Engineer: A tryptophan, the only one in the target, sits in a strand at this site. The target is a phage head completion protein from Celeribacter, possibly one domain of it: MRFDCKFAVFREVETGRDGMNEPVTEAQEIAKGWCAAASVSRERFDALGLSGTVEAVELVVGDAAALRDLRATDRVDLDGVSYRYVSQSARPEARRRFLNLIAVREVAA

The starting binder is an antibody Fv: VH: EVQLVESGGGLVQPGGSLRLSCAASGFKSKDYESHWVRQAPGKGLEWVAYIRVYNGDTYYADSVKGRFTISADTSKNTAYLQMNSLRAEDTAVYYCARDDDDSTSHGFAYWGQGTLVTVSS VL: DIQMTQSPSSLSASVGDRVTITCRASQSIYAFLAWYQQKPGKAPKLLIYSADDRASGVPSRFSGSRSGTDFTLTISSLQPEDFATYYCQQQYDETDTFGQGTKVEIK

The predicted pose of the binder on its target:
Amino acid sequence: MRFDCKFAVFREVETGRDGMNEPVTEAQEIAKGWCAAASVSRERFDALGLSGTVEAVELVVGDAAALRDLRATDRVDLDGVSYRYVSQSARPEARRRFLNLIAVREVAA
Amino acid sequence: EVQLVESGGGLVQPGGSLRLSCAASGFKSKDYESHWVRQAPGKGLEWVAYIRVYNGDTYYADSVKGRFTISADTSKNTAYLQMNSLRAEDTAVYYCARDDDDSTSHGFAYWGQGTLVTVSS
Amino acid sequence: DIQMTQSPSSLSASVGDRVTITCRASQSIYAFLAWYQQKPGKAPKLLIYSADDRASGVPSRFSGSRSGTDFTLTISSLQPEDFATYYCQQQYDETDTFGQGTKVEIK
Repeated sequence: MRFDCKFAVFREVETGRDGMNEPVTEAQEIAKGWCAAASVSRERFDALGLSGTVEAVELVVGDAAALRDLRATDRVDLDGVSYRYVSQSARPEARRRFLNLIAVREVAA
Repeated sequence: EVQLVESGGGLVQPGGSLRLSCAASGFKSKDYESHWVRQAPGKGLEWVAYIRVYNGDTYYADSVKGRFTISADTSKNTAYLQMNSLRAEDTAVYYCARDDDDSTSHGFAYWGQGTLVTVSS
Repeated sequence: DIQMTQSPSSLSASVGDRVTITCRASQSIYAFLAWYQQKPGKAPKLLIYSADDRASGVPSRFSGSRSGTDFTLTISSLQPEDFATYYCQQQYDETDTFGQGTKVEIK
């Protein structure tokens, strides 16, 4: 397993209001680090119920407390490309320090 | 304010036992790794053990396996190090430490003040 | 166990000098390495995590770098408050091994 990609996870947090009293949000970095990344297999893609209009990636990341409460609205950046968080699982072999994240982005038709 | 406070150190004879405590306060997450690191007088840092609190997984340095047991009580935000069959070479300041919630590298961002354990006849 | 070999064991330098401390891992640990500063009578303080990321509040004169299994902590312009002992630590496997430390003395 090669940990040669960089990831970061961001969450939008309200930081104030604009002159029209609409919420102003700012992306808060909630985790970052090195990861191993790969395309999601067809078998897993289908099992996750994903549509053919998304690109899905699987990230193996270091386990951190902040990563155990991710939300569907959280943004996952992988080498500068933005994805939306979908789900995670502990890897059996990765319970020593690693989590497996799934994230997607829409692809132009 | 984030704080870690160790207690339970003292003087003990070889073969004896001590239980160290690490009380945590000011942390938002109850899901963390709690580590013990020791430093013998005039020596470097030695990692001793950790517990991953959310699932109870524990890991130990070879020098303490079978003699030390790490545990946690999440209702008290406290981790413990039970030290049995103590030897003179276990004499050290014992620090508890933990990572930042957003660190996936597990750098120890938070440290207690340390508690001294002296194992001497 | 992954062994961390730190060098030098001690050094003397003047204020303003560029100081470099090296750690070598006995096997690949990728970027899972942290650097700590410890002053006498105090707990260690995290300086660098993930090999090259500065911890919050750490001055920019501290930087980390990685080449394979060789890791370097650099202090670009040594200050009087940088007199301390520095430790590397791997966190790739479960044993979290420290290097033996480098004592930096001000001339």

How do they meet?

Analyst: Every structure and outcome here is a prediction from a modeled complex, not a measurement. Numbering is sequential along each chain; H: and L: mark the binder's heavy and light chains, and target residues have no prefix. The light chain covers that tryptophan, W34, along with F3 and F98. CDR-H3 reaches K32 and G62 to A64, while salt bridges engage K6, D63, R68 and R97.

Engineer: What does H:S103N/L:Y92F do?

Analyst: It ranks better and becomes the parent. In CDR-L3, L:F92 keeps the tyrosine's contact with F98 and adds F3 and R95. Shedding the hydroxyl may suit this aromatic patch, though the edits are not separated. H:103 stays peripheral.

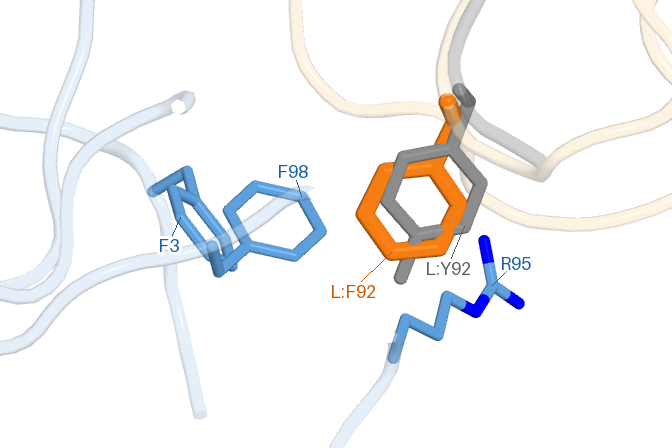
L:Y92F beside F3, R95 and F98, with the old side chain gray, the new one orange and target residues blue. The close-ups each come from a single predicted structure, whose polar contacts are dashed; the discussion ignores those that don't recur across predictions.

Engineer: And H:T104V/H:H106G/L:E94D?

Analyst: The calculation strongly disfavors it, and no reliable pose emerges. In the parent, H:T104 and H:H106 hydrogen-bond to the backbone of K32 and D63, respectively. Valine lacks the hydroxyl and glycine the ring, which plausibly loosens CDR-H3. L:E94 only grazes the target.

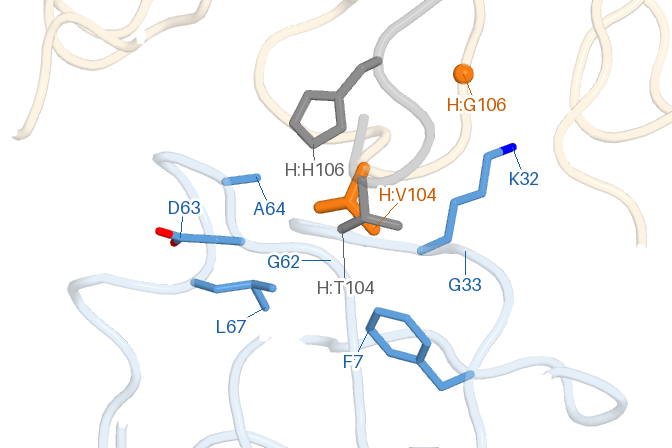
H:T104V/H:H106G near K32, G62, D63 and A64.

Engineer: What about H:D102I/L:E94D/L:D96R?

Analyst: This scores above the parent and replaces it. Where aspartate made little contact, H:I102 rests against I30 and A66 and forms a backbone hydrogen bond with K32, a sensible fit for a nonpolar spot. L:D94 remains marginal. L:R96 trades a salt bridge to R97 for a nearby like charge, so it may be merely tolerated.

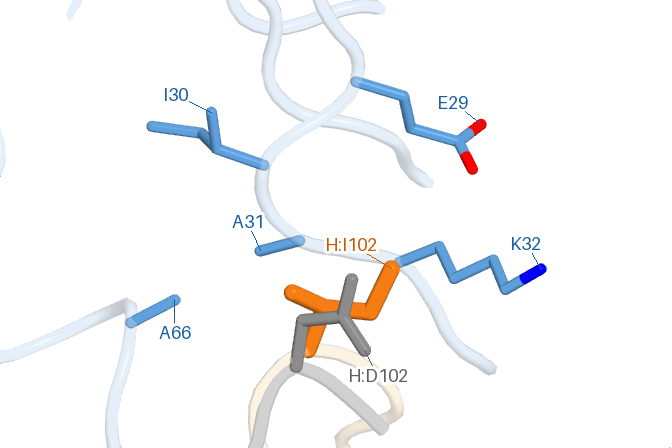
H:D102I near I30, K32 and A66.

Engineer: How does H:I102V/L:F32W fare?

Analyst: It is predicted to destabilize the complex greatly. The shorter valine keeps the backbone bond but exchanges I30 and A66 for A31, and H:D101 loses its backbone bond to A65. In CDR-L1, L:W32 meets F3, W34 and F98 just as phenylalanine does, so its bulk brings no new partner.

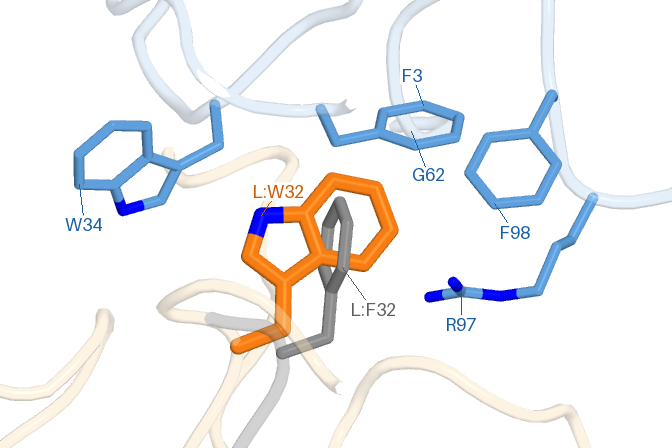
L:F32W among F3, W34 and F98.

Engineer: And H:Y54W/H:T104P/L:F32E?

Analyst: It ranks far worse, without a trustworthy pose. Proline lacks the hydroxyl and backbone NH that H:T104 can offer K32, and glutamate would bring charge into the aromatic patch. H:Y54W also enlarges the ring against R68. Any of these could contribute.

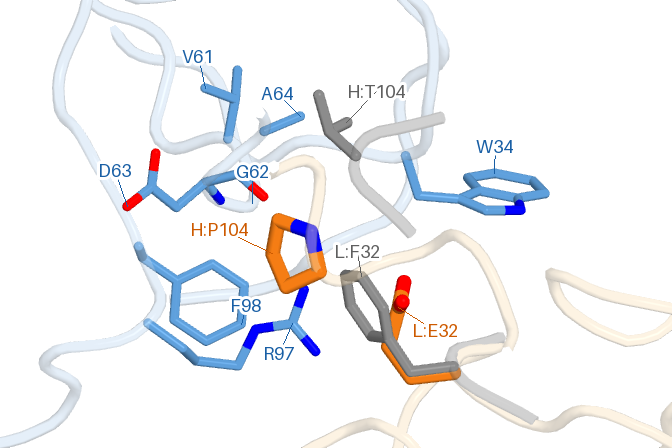
H:T104P/L:F32E laid onto the parent's pose, near W34, G62, A64 and F98.

Engineer: What comes of H:I102L/L:S50T?

Analyst: The candidate scores below the parent. L:T50 in CDR-L2 makes fuller contact with W34, but H:L102 swaps A66 for A31, and H:D101 loses its backbone bonds to A65 and A66. Side-chain shape may matter here as well as hydrophobicity.

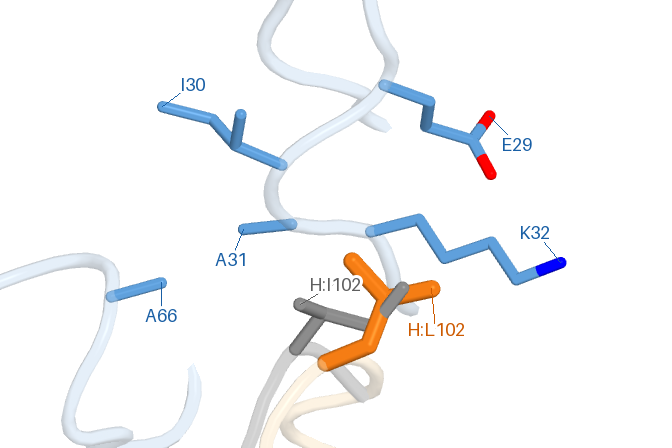
H:I102L near I30, A31 and A66.

Engineer: And L:Y30H/L:A31T in CDR-L1?

Analyst: It is expected to reduce affinity sharply. Histidine keeps the hydrogen bond to the M1 backbone and the F3 contact but loses R2, while threonine gives up alanine's contact with W34. The pose shifts, and H:D31 no longer lies against R68. The original pair may help seat the whole Fv.

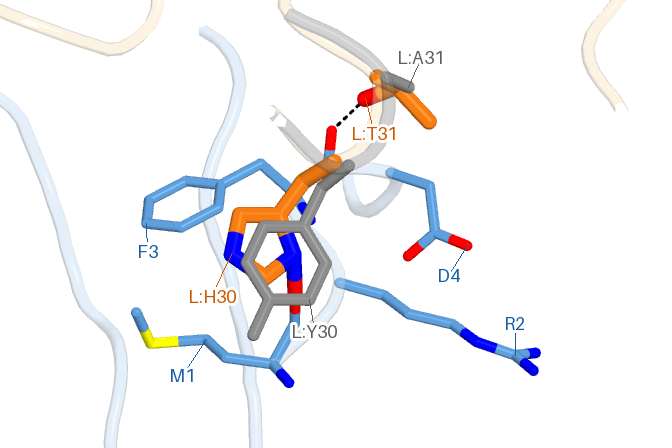
L:Y30H/L:A31T near M1, R2 and F3, with the old binder laid onto the new pose.

Engineer: What about L:Y30V/L:A31E?

Analyst: That is heavily disfavored by the calculation, and its placement is uncertain. Valine has no side-chain group to bond with M1, and glutamate would put a larger, charged group beside W34.

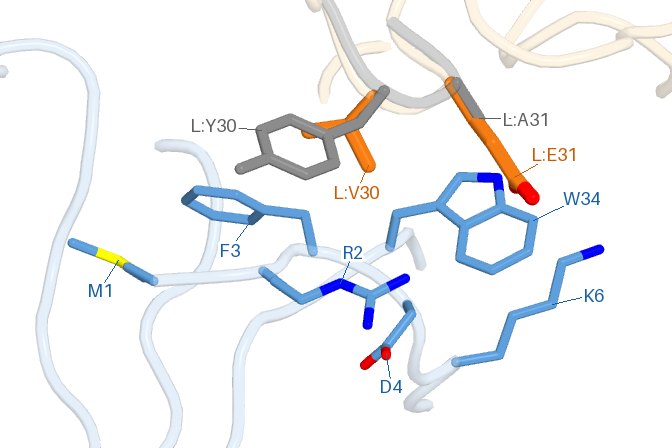
L:Y30V/L:A31E laid onto the parent's pose, near M1, F3 and W34.

Engineer: And H:D57G/L:D52I?

Analyst: It scores far below the parent, with no dependable pose. The contacts explain little: H:D57 in CDR-H2 has no steady partner, and L:D52 only brushes K6, though it forms a salt bridge there in the starting design.

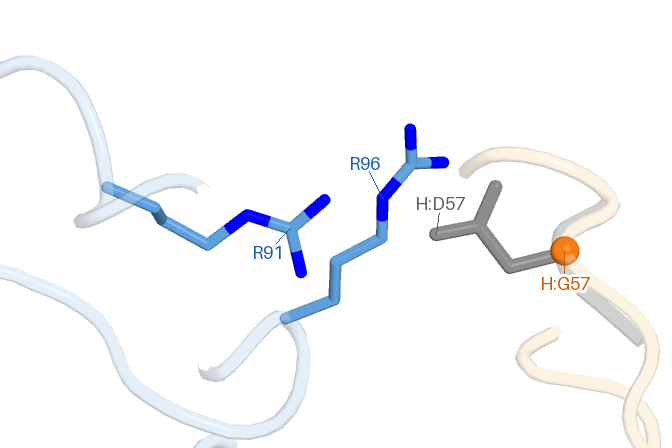
H:D57G laid onto the parent's pose, near R91 and R96.

Engineer: How about H:I102Q/L:F32E/L:D94Y?

Analyst: A large drop in affinity is expected. Glutamine retains I30 but loses A66. L:E32 gains a salt bridge with R96 while abandoning F3, W34 and F98, and L:Y94 gains a backbone bond with R95. The new polar links apparently cannot replace the nonpolar contacts.

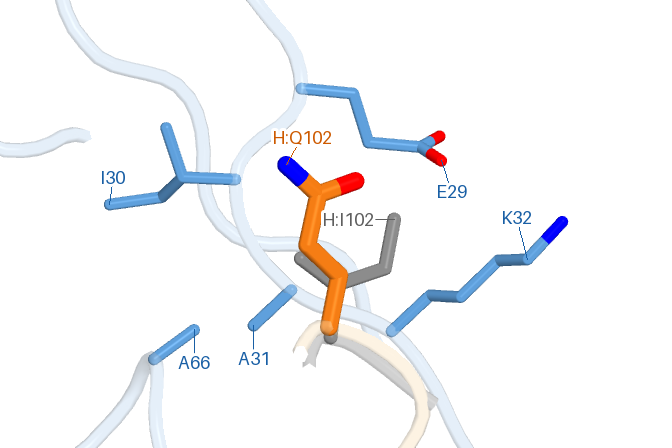
H:I102Q near I30, K32 and A66.

Engineer: What does H:D57N/H:H106Y do?

Analyst: It is predicted to stabilize the complex and becomes the parent. H:N57 now lies against R96. H:Y106 loses histidine's hydrogen bond to R97 but keeps the one to the D63 backbone, and it spreads across G62, D63 and R97. The larger ring plausibly fills this space better, though either edit could be responsible.

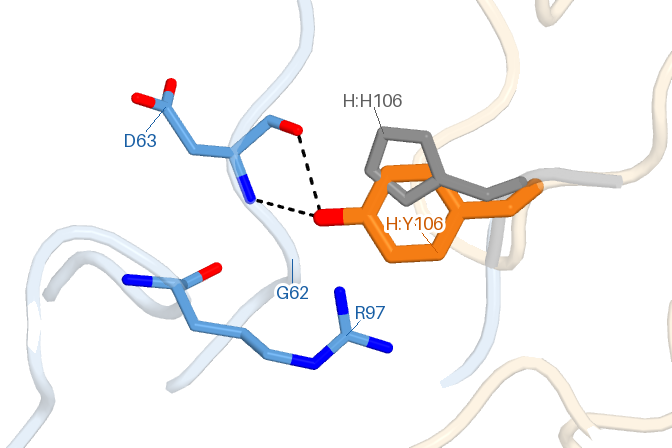
H:H106Y beside G62, D63 and R97.

Engineer: And H:R52Y/H:S105D?

Analyst: This ranks worse. In CDR-H2, tyrosine hydrogen-bonds to D63 and R68 but gives up the D63 salt bridge. H:D105 keeps the bond to the W34 backbone and adds contact with G33 and W34, yet H:I102 loses side-chain contact with K32 and A66. Those losses may outweigh the additions.

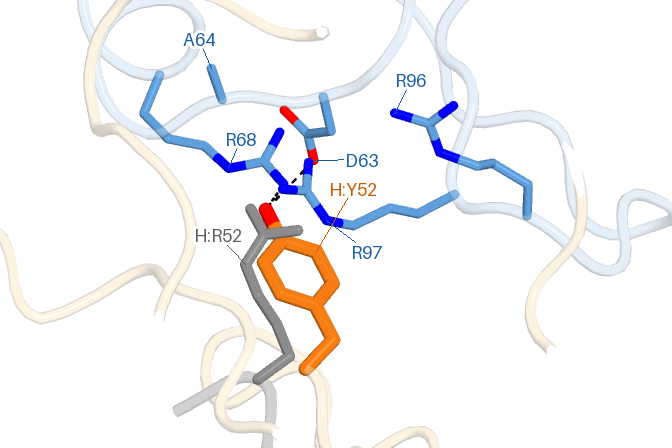
H:R52Y near D63, R68 and R97.

Engineer: What about L:Q91W/L:F92E/L:R96Q?

Analyst: The calculation disfavors it by a wide margin. L:91 and L:92 both lose backbone hydrogen bonds to R97, and L:E92 leaves F3 and F98 for a salt bridge with R95. L:Q96 removes the like charge near R97, but that seemingly cannot compensate.

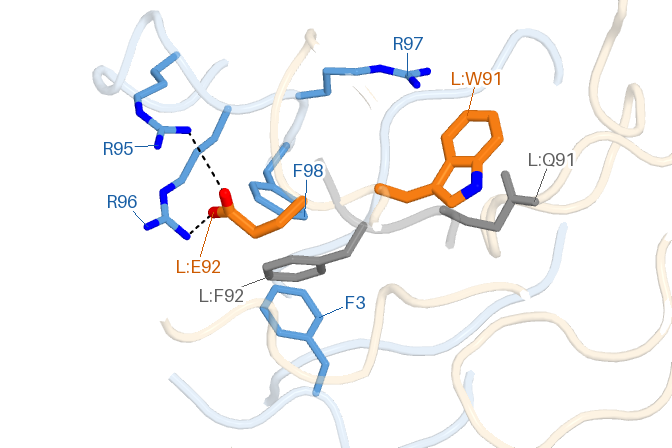
L:Q91W/L:F92E near F3, R95, R97 and F98.

Engineer: And H:R52E/H:I102Q/H:T104F?

Analyst: It is predicted to be strongly destabilizing. H:E52 faces D63 with a like charge instead of a salt bridge, and H:Q102 has no steady contact. H:F104 finds nonpolar neighbors, including I30 and L67, but loses threonine's hydrogen bonds to K32. Each is a plausible cost.

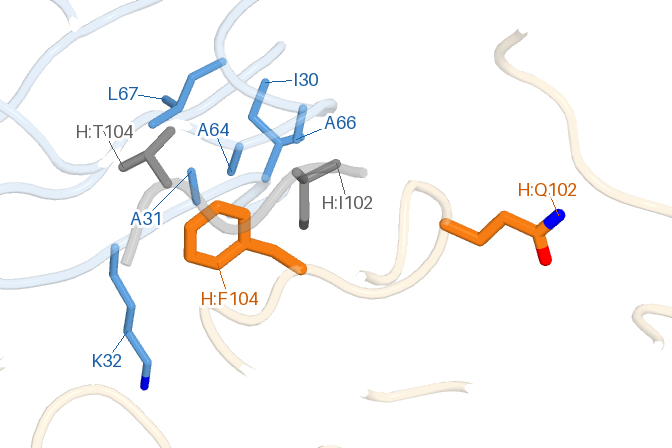
H:I102Q/H:T104F near I30, K32, A66 and L67, with the old binder laid onto the new pose.

Engineer: How does H:Y54G/H:D101A fare?

Analyst: It ranks far worse. Glycine removes the ring against R68, and H:A101 loses the backbone bonds to A65 and A66. Alanine has the same backbone atoms, so the aspartate may help shape the loop, unless losing H:Y54 is what moves it.

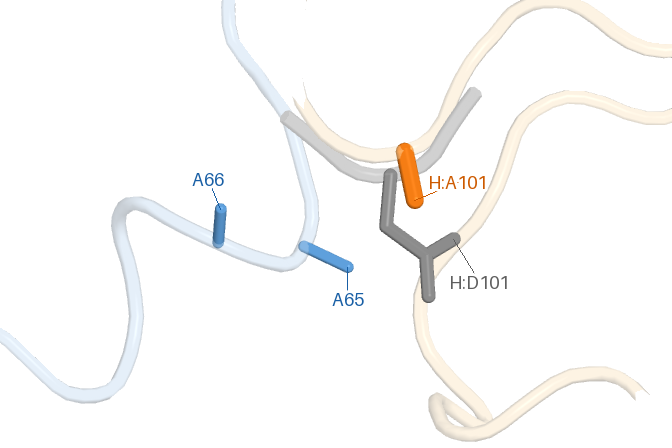
H:D101A beside A65 and A66.

Engineer: And H:D101R/L:D93P?

Analyst: That scores well below the parent. H:R101 keeps the A65 bond and reaches the D63 backbone, but loses the A66 bond and brings positive charge near R97. H:I102 also leaves I30 and A66. L:P93 gains a backbone bond to R97, apparently too little to offset the rearranged CDR-H3.

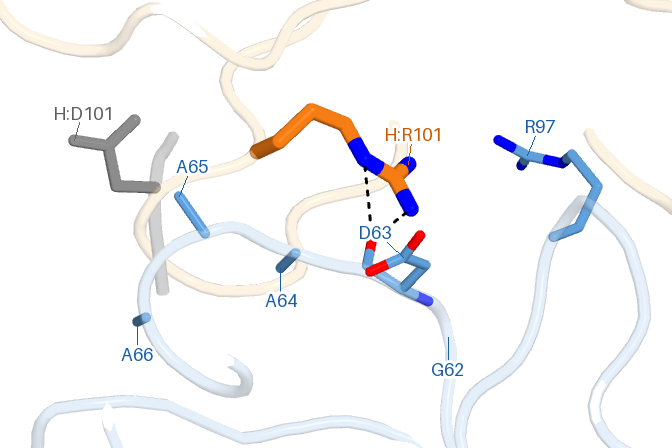
H:D101R near D63, A65, A66 and R97.

Engineer: What about H:D31E/H:Y59F?

Analyst: It is expected to reduce affinity. In CDR-H1, the longer glutamate still touches R68 but loses the salt bridge, and H:R52 loses its own to D63. H:59 goes from a glancing contact with R95 to no steady one. Reach seems to matter as well as charge.

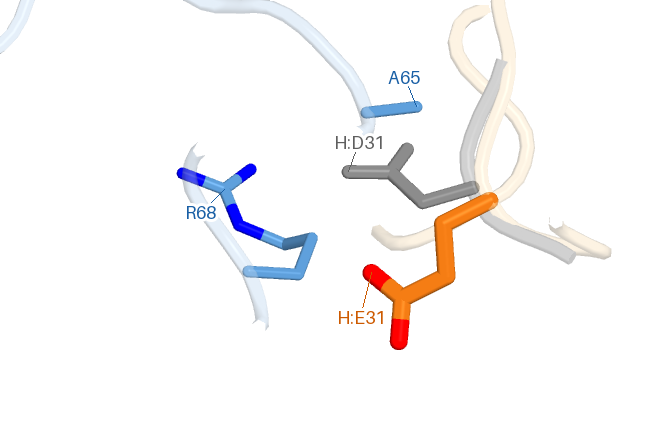
H:D31E near A65 and R68.

Engineer: Which design ranks best overall?

Analyst: The one carrying H:D57N/H:D102I/H:S103N/H:H106Y/L:Y92F/L:E94D/L:D96R. It ranks far better than the start, with moderate confidence in the modeled interface. Its sequence is: VH: EVQLVESGGGLVQPGGSLRLSCAASGFKSKDYESHWVRQAPGKGLEWVAYIRVYNGNTYYADSVKGRFTISADTSKNTAYLQMNSLRAEDTAVYYCARDDDINTSYGFAYWGQGTLVTVSS VL: DIQMTQSPSSLSASVGDRVTITCRASQSIYAFLAWYQQKPGKAPKLLIYSADDRASGVPSRFSGSRSGTDFTLTISSLQPEDFATYYCQQQFDDTRTFGQGTKVEIK

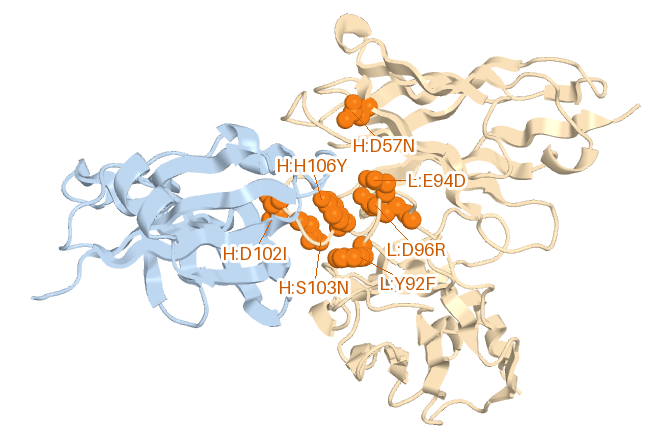
The final complex, with the target pale blue, the binder pale orange and side chains that differ from the start as orange spheres.

Engineer: So what does this target want from a binder?

Analyst: Edits always come in groups, so single-position preferences are inferences. The predictions favor a CDR-H3 that hydrogen-bonds to the target's backbone: H:D101 at A65 and A66, H:I102 and H:T104 at K32, H:S105 at W34 and H:Y106 at D63. That loop seems to want a branched nonpolar side chain, specifically isoleucine, at H:102, a small hydroxyl-bearing one at H:104 and a broad ring at H:106.

On the light chain, they favor aromatic L:Y30, L:F32 and L:F92 with a small L:A31 over the patch of F3, W34 and F98. Around these, they favor keeping H:D31 and H:Y54 at R68, H:R52 opposite D63, and L:D52 and L:D53 near K6.

They disfavor charge in the aromatic patch, even when it gains a salt bridge, and changes that pull CDR-H3 away from its backbone partners. Even conservative swaps deserve caution at H:31 and H:102.